Mutating a minibinder against a winged helix-turn-helix protein

The target is a winged helix-turn-helix domain-containing protein from Methanobrevibacter.

Target sequence: MANKIQKKAKKCIKKIRLNKLINRHQQKADVLKKLFFIRFLYNGKTVDEAVELMEIALSTGHRWLDEWNEGGYENLYPKIQKWWA

Starting binder: SIEEDIKEILELMGSEEFEELDAMDQFILIYIVADLAFKIKDIKGMKKVENFIAKNAKKIYTKGSGELGENIKEDLELIREFLKKEIEKLES

Modelled complex:
Amino acid sequence: MANKIQKKAKKCIKKIRLNKLINRHQQKADVLKKLFFIRFLYNGKTVDEAVELMEIALSTGHRWLDEWNEGGYENLYPKIQKWWA
Amino acid sequence: SIEEDIKEILELMGSEEFEELDAMDQFILIYIVADLAFKIKDIKGMKKVENFIAKNAKKIYTKGSGELGENIKEDLELIREFLKKEIEKLES
Repeated sequence: MANKIQKKAKKCIKKIRLNKLINRHQQKADVLKKLFFIRFLYNGKTVDEAVELMEIALSTGHRWLDEWNEGGYENLYPKIQKWWA
Repeated sequence: SIEEDIKEILELMGSEEFEELDAMDQFILIYIVADLAFKIKDIKGMKKVENFIAKNAKKIYTKGSGELGENIKEDLELIREFLKKEIEKLES
């Protein structure tokens, strides 16, 4: 019992560490996913086909396409509003 | 720190938790650690990432369905070739 609990605790800690690392680099992770999606469209996939391949919602795919059409690569980054700069 | 993130990602890439990730998340982590190692000119880190791709790429991209897997395969090869060139530059 104690050995099983220790193994599960170590696995949970590694999972938390992985999530923290991904979150620390979330902008890059998000842009990479969006770029993979856009590449499908340039390769002739429809939005419907591309969202299926990426396992994302259709509304998400349309939003990412709109972001790309509006400003390309730079517009895929999350925008940070600063009201006092 | 960037050095701590490189070390931690490389350690976790050898874990069961990494193997449980889908192909896209595995690729994302490899891209992140390659970019971090390149950014600070960490030759040892770049070599470890290059070697990891050489040994594990097929397991990763075959998890990707259809054309997603093909795109991951191509991009892993590009990362590997980029790292080889940068290592060569820094050691020359």

All structures here are computed rather than measured, so every effect on binding is a prediction.

The first variant, E17->M + M24->Q, ranks far worse than the starting design. Binder E17 lies against target K11 and K14, and binder M24 against target K33 and F36. The mutations remove a negative charge beside lysines and put a polar amide beside an aromatic ring. Either could be costly, but the variant has no reliable pose to examine. The start remains the working design.

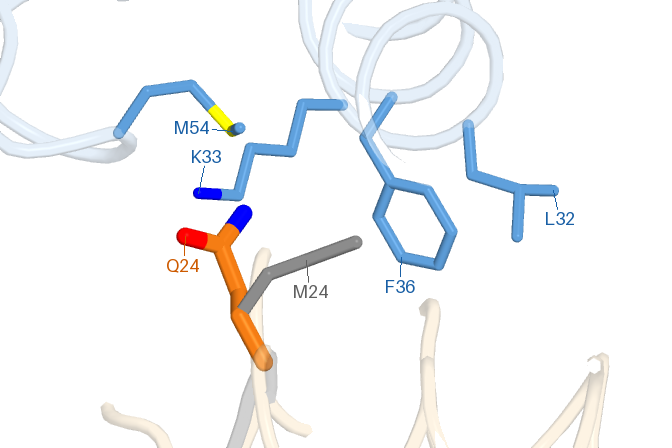
M24->Q, overlaid on the earlier pose near target K33 and F36, with the old side chain gray, the new one orange and target residues blue. The close-ups each come from a single predicted structure, whose polar contacts are dashed; the discussion ignores those that don't recur across predictions.

With L68->R + N71->D, predicted affinity falls sharply. In binder helix 5, L68 rests on target F36 and F40, and N71 on target F36 and R39. No dependable complex emerges, but two new charges probably suit this aromatic patch poorly.

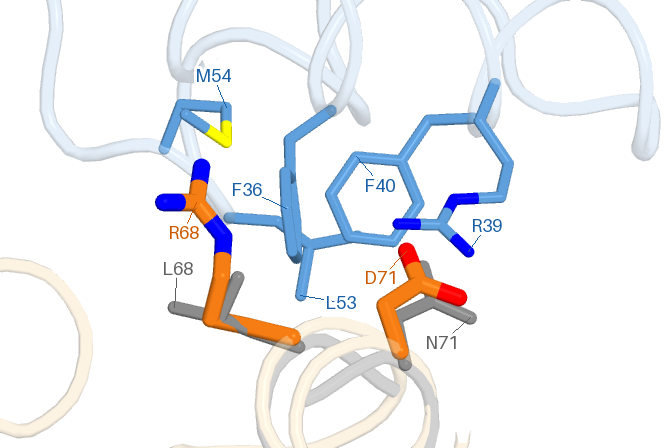
L68->R + N71->D, overlaid on the earlier pose near target F36, R39 and F40.

E11->K + E17->K + L36->V is expected to hurt badly. Binder E11 forms a salt bridge with target R17, binder E17 sits by target lysines, and binder L36 touches target H25. Reversing both charges plausibly repels this basic surface, though the uncertain pose and the shortened side chain at 36 leave the cause open.

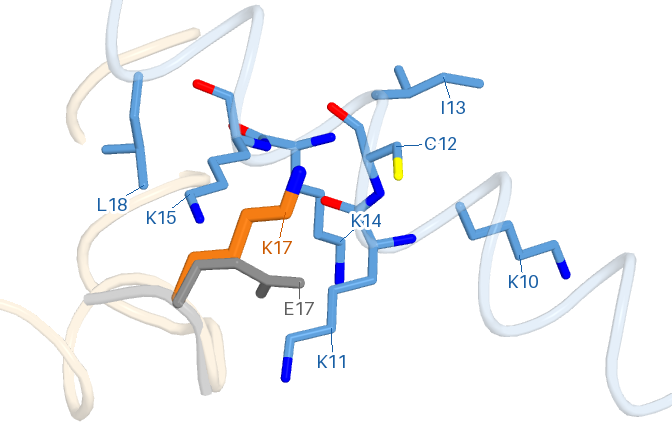
E17->K, overlaid on the earlier pose near target K11, K14 and K15.

E17->I + F27->Q leaves the ranking about level and is not kept. Binder I17 still touches target K14 but no longer K11, and binder Q27 still meets target F36. Binder Y31 gains contact with that ring, while L68, N71 and I72 lose it. An acid at 17 thus seems dispensable, at least in this pairing.

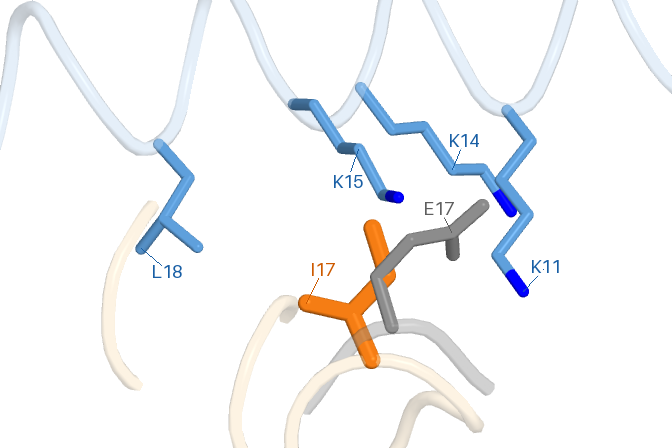
E17->I beside target K11 and K14.

I32->F, in binder helix 3, ranks worse. Isoleucine touches target H25, and the larger ring reaches target K28 and A29 as well, but binder D5 loses its hydrogen bond to H25. The added bulk may disturb a neighboring polar interaction by more than the extra packing repays.

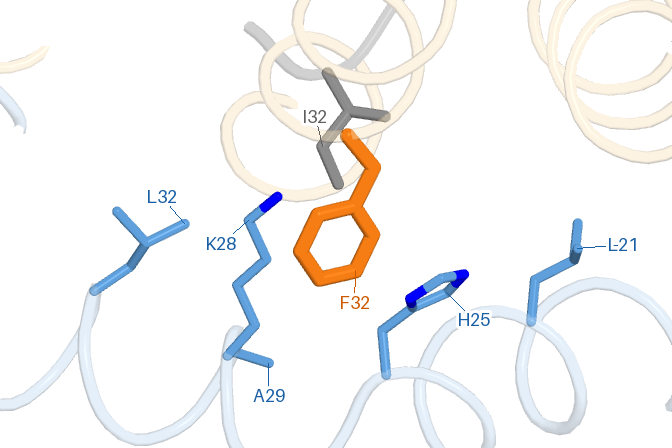
I32->F beside target H25, K28 and A29.

S15->V + I28->L + E67->Q is predicted to impair binding severely. In the working design, binder S15 only grazes target K14, I28 nestles among target A29, L32 and K33, and E67 touches target F40 and pairs with K45. The variant reshapes a hydrophobic contact and removes an acid at once, and without a trustworthy pose the effects cannot be separated.

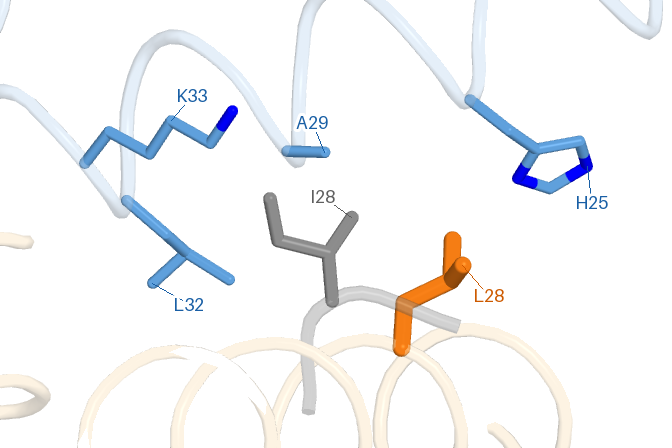
I28->L beside target A29, L32 and K33.

With F27->Y, the modelled interaction gets stronger. Binder residue 27 lies against target F36 both before and after, and the only contact change noted elsewhere is that binder D5 leaves target L21. Tyrosine keeps the ring and adds a hydroxyl, but the contacts do not explain the gain. This becomes the working design.

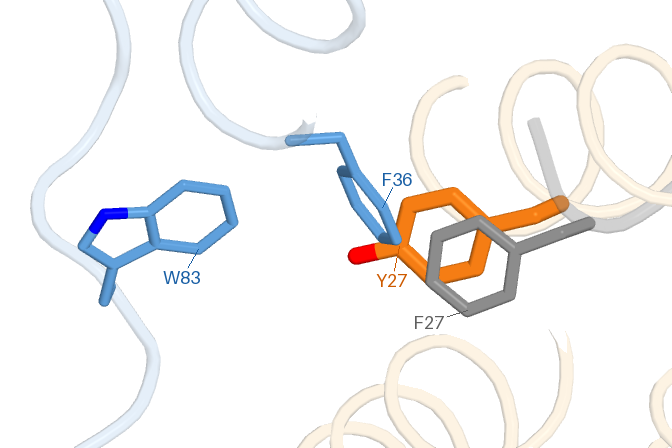
F27->Y beside target F36 and W83.

D5->Y + L21->A lowers predicted affinity. Binder Y5 keeps the hydrogen bond to target H25, but only packs against target R24, where aspartate made a salt bridge. Binder residue 21 hardly reaches target L18 in either form. Binder E8 and E11 also lose their salt bridges to target R17. Binder E16 now pairs with target K14, and binder E17 hydrogen-bonds to the target backbone, but these gains apparently fail to offset the losses along helix 1.

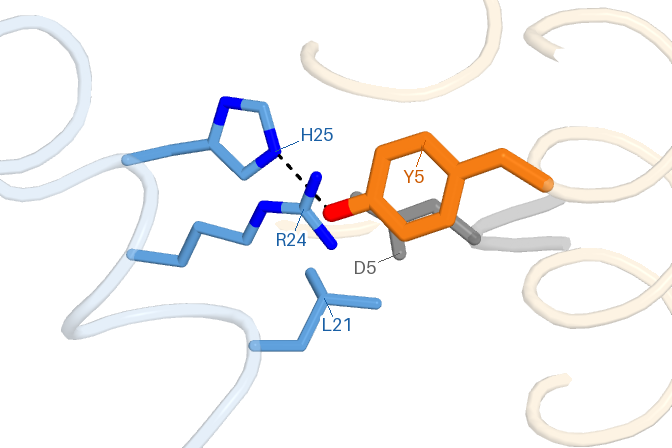
D5->Y beside target L21, R24 and H25.

Y31->D + D35->E + F52->Y is predicted to improve binding. In the working design, binder Y31 touches target L32, W83 and W84 and hydrogen-bonds to the backbone of target Q81. D31 gives up W84 and Q81, but adds a salt bridge to target K28 and a hydrogen bond to W83. The longer binder E35 keeps its bridge to K28 and also reaches W83. Elsewhere, binder I32, F38 and D75 gain packing on target K28, W83 and W84, respectively. Binder residue 52 has no lasting target contact either way. Acids that engage both the lysine and the tryptophan are a plausible explanation, although no mutation is isolated. All three are carried forward.

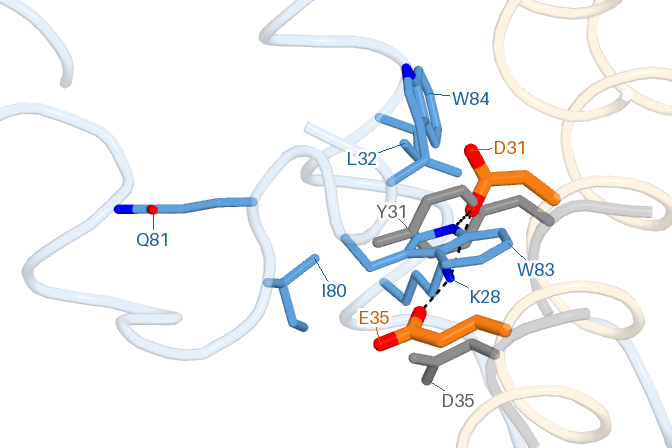
Y31->D + D35->E beside target K28, L32, W83 and W84.

The modelled interaction gets much weaker with L12->A + E67->A + N71->A. Binder L12 spans target K14, R17 and L18, whereas alanine scarcely reaches L18. Binder A67 trades target F40 and the K45 salt bridge for contact with L53, and A71 keeps target F36 but loses R39. Trimming these side chains likely loosens both helix 1 and helix 5, in unknown shares.

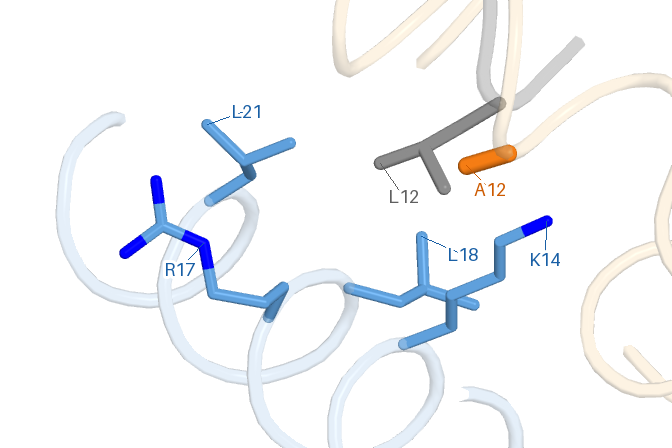
L12->A beside target K14, R17 and L18.

E17->D + M24->F + L83->E ranks far worse, with no convincing pose. The mutations shorten the binder acid beside target K11, K14 and K15, replace a flexible methionine against target K33 and F36 with a rigid ring, and add charge at the fringe of target W83. Since position 17 tolerated isoleucine earlier, the other two mutations are the more natural suspects.

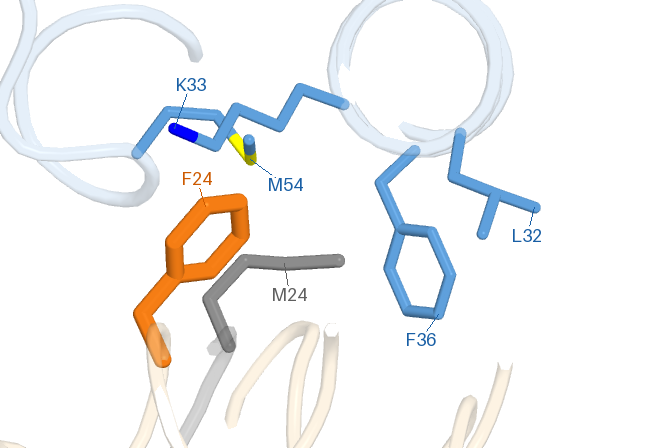
M24->F, overlaid on the earlier pose near target K33 and F36.

For I28->L + S65->E, predicted affinity drops steeply. Binder I28 fits against target A29, L32 and K33, while the binder's loop residue S65 just brushes target L53. The complex cannot be placed with confidence. I28->L has now appeared in two poor variants, but always with other mutations.

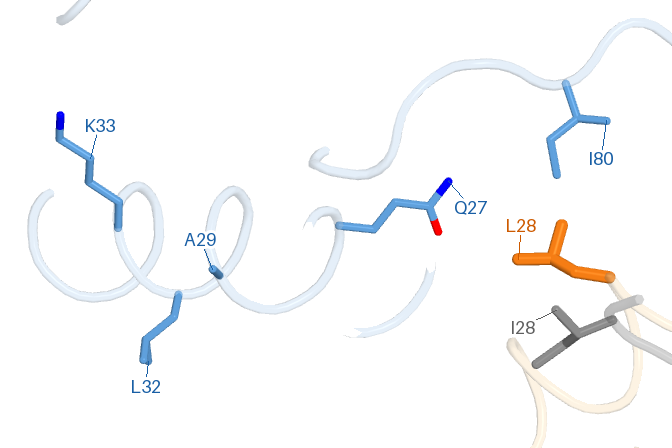
I28->L beside target A29, L32 and K33.

I28->T + N71->F is expected to hurt greatly. Threonine keeps isoleucine's branching at binder position 28 but is smaller and polar, a likely mismatch for target A29 and L32. Phenylalanine at binder position 71 might crowd target F36 and R39. With the pose unresolved, both ideas remain conjecture.

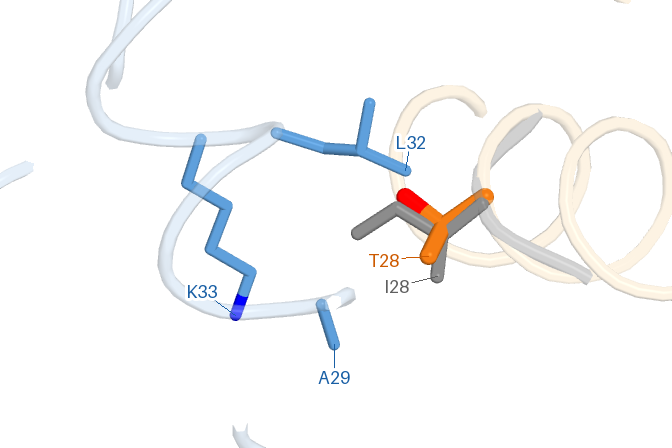
I28->T, overlaid on the earlier pose near target A29, L32 and K33.

E20->Q + E35->Y makes the modelled interaction far weaker. Binder E20 pairs with target K11 and K15, while binder E35 pairs with target K28 and touches W83. Neither replacement can form a salt bridge, which may be why no reliable complex is found.

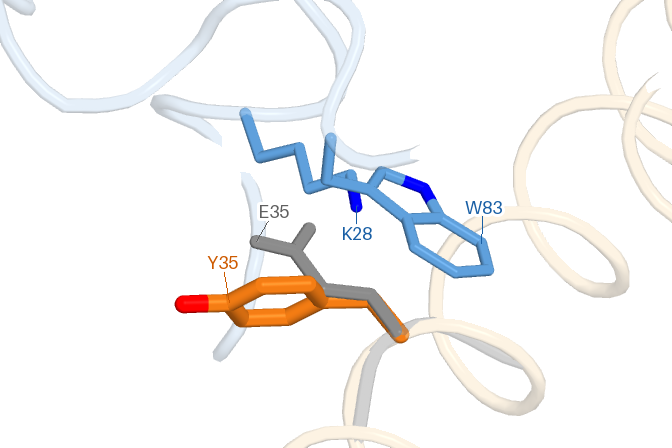
E35->Y, overlaid on the earlier pose near target K28 and W83.

E35->D + I79->L is predicted to impair binding. The shorter binder D35 still bridges to target K28 but no longer reaches W83. Binder I79 rests on target W83 and W84, whereas leucine only skims target K79. Binder D31 gains a salt bridge to that lysine but loses its hydrogen bond to W83, and binder A34 and F38 also leave W83. Releasing the tryptophan loop probably accounts for the decline.

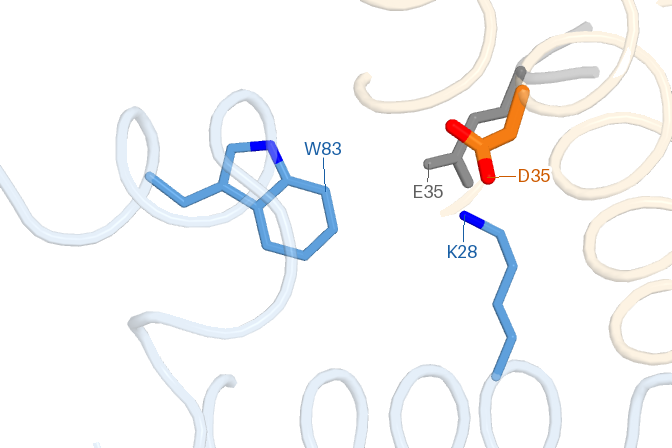
E35->D beside target K28 and W83.

I28->L on its own ranks worse. Binder L28 touches the same target residues as isoleucine, A29, L32 and K33, so the contacts offer no explanation. The two are isomers, which suggests that the site is sensitive to branching. This cost may have contributed to the larger drops in the earlier variants carrying it.

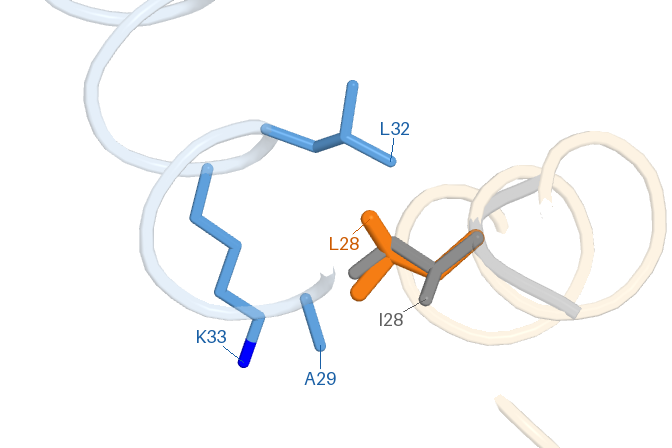
I28->L beside target A29, L32 and K33.

With D25->T + L78->G, predicted affinity rises. Binder D25 is by now only marginally in contact with target K33, and threonine is similarly marginal against target I22. Binder L78 lies on target W84, which glycine hardly touches. Glycine might give the tryptophan room to settle, but the contacts show no clear gain and neither mutation is tested alone. Both are kept.

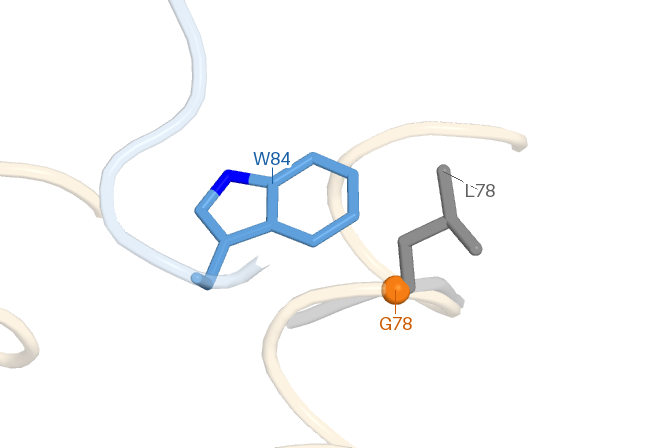
L78->G beside target W84.

This last working design is the best overall and ranks far better than the start, with a confidently predicted interface. It carries D25->T + F27->Y + Y31->D + D35->E + F52->Y + L78->G.

Final binder: SIEEDIKEILELMGSEEFEELDAMTQYILIDIVAELAFKIKDIKGMKKVENYIAKNAKKIYTKGSGELGENIKEDLEGIREFLKKEIEKLES

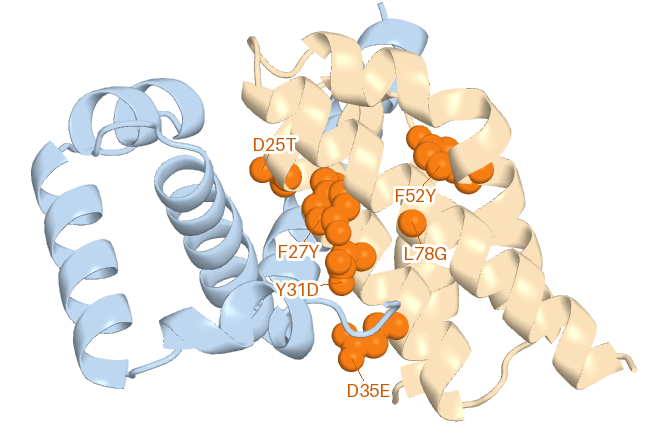
The final complex, with the target pale blue, the binder pale orange and the side chains that differ from the start as orange spheres.

The predictions favor a binder that surrounds closely fitted hydrophobic side chains with acids facing the target's lysines and arginines. Binder L12 covers target K14, R17 and L18, while binder M24, Y27, L68, N71 and I72 gather around target F36. Isoleucine is preferred to leucine at binder position 28 and to phenylalanine at 32, and tyrosine to phenylalanine at 27. These are the preferences shown by single mutations.

The evidence for the rest comes from combined mutations and the modelled contacts. It favors binder D31 and E35 against target K28 and W83, with A34, F38, I79 and F82 helping to hold the tryptophan loop. It also favors keeping acids at binder positions 5, 8, 11, 20, 67 and 75, opposite target R24, R17, K11, K45, R39 and K82. The predictions argue against placing lysines opposite the basic surface, adding charge to the F36 and F40 patch, trimming interface side chains to alanine, or losing contact with target W83.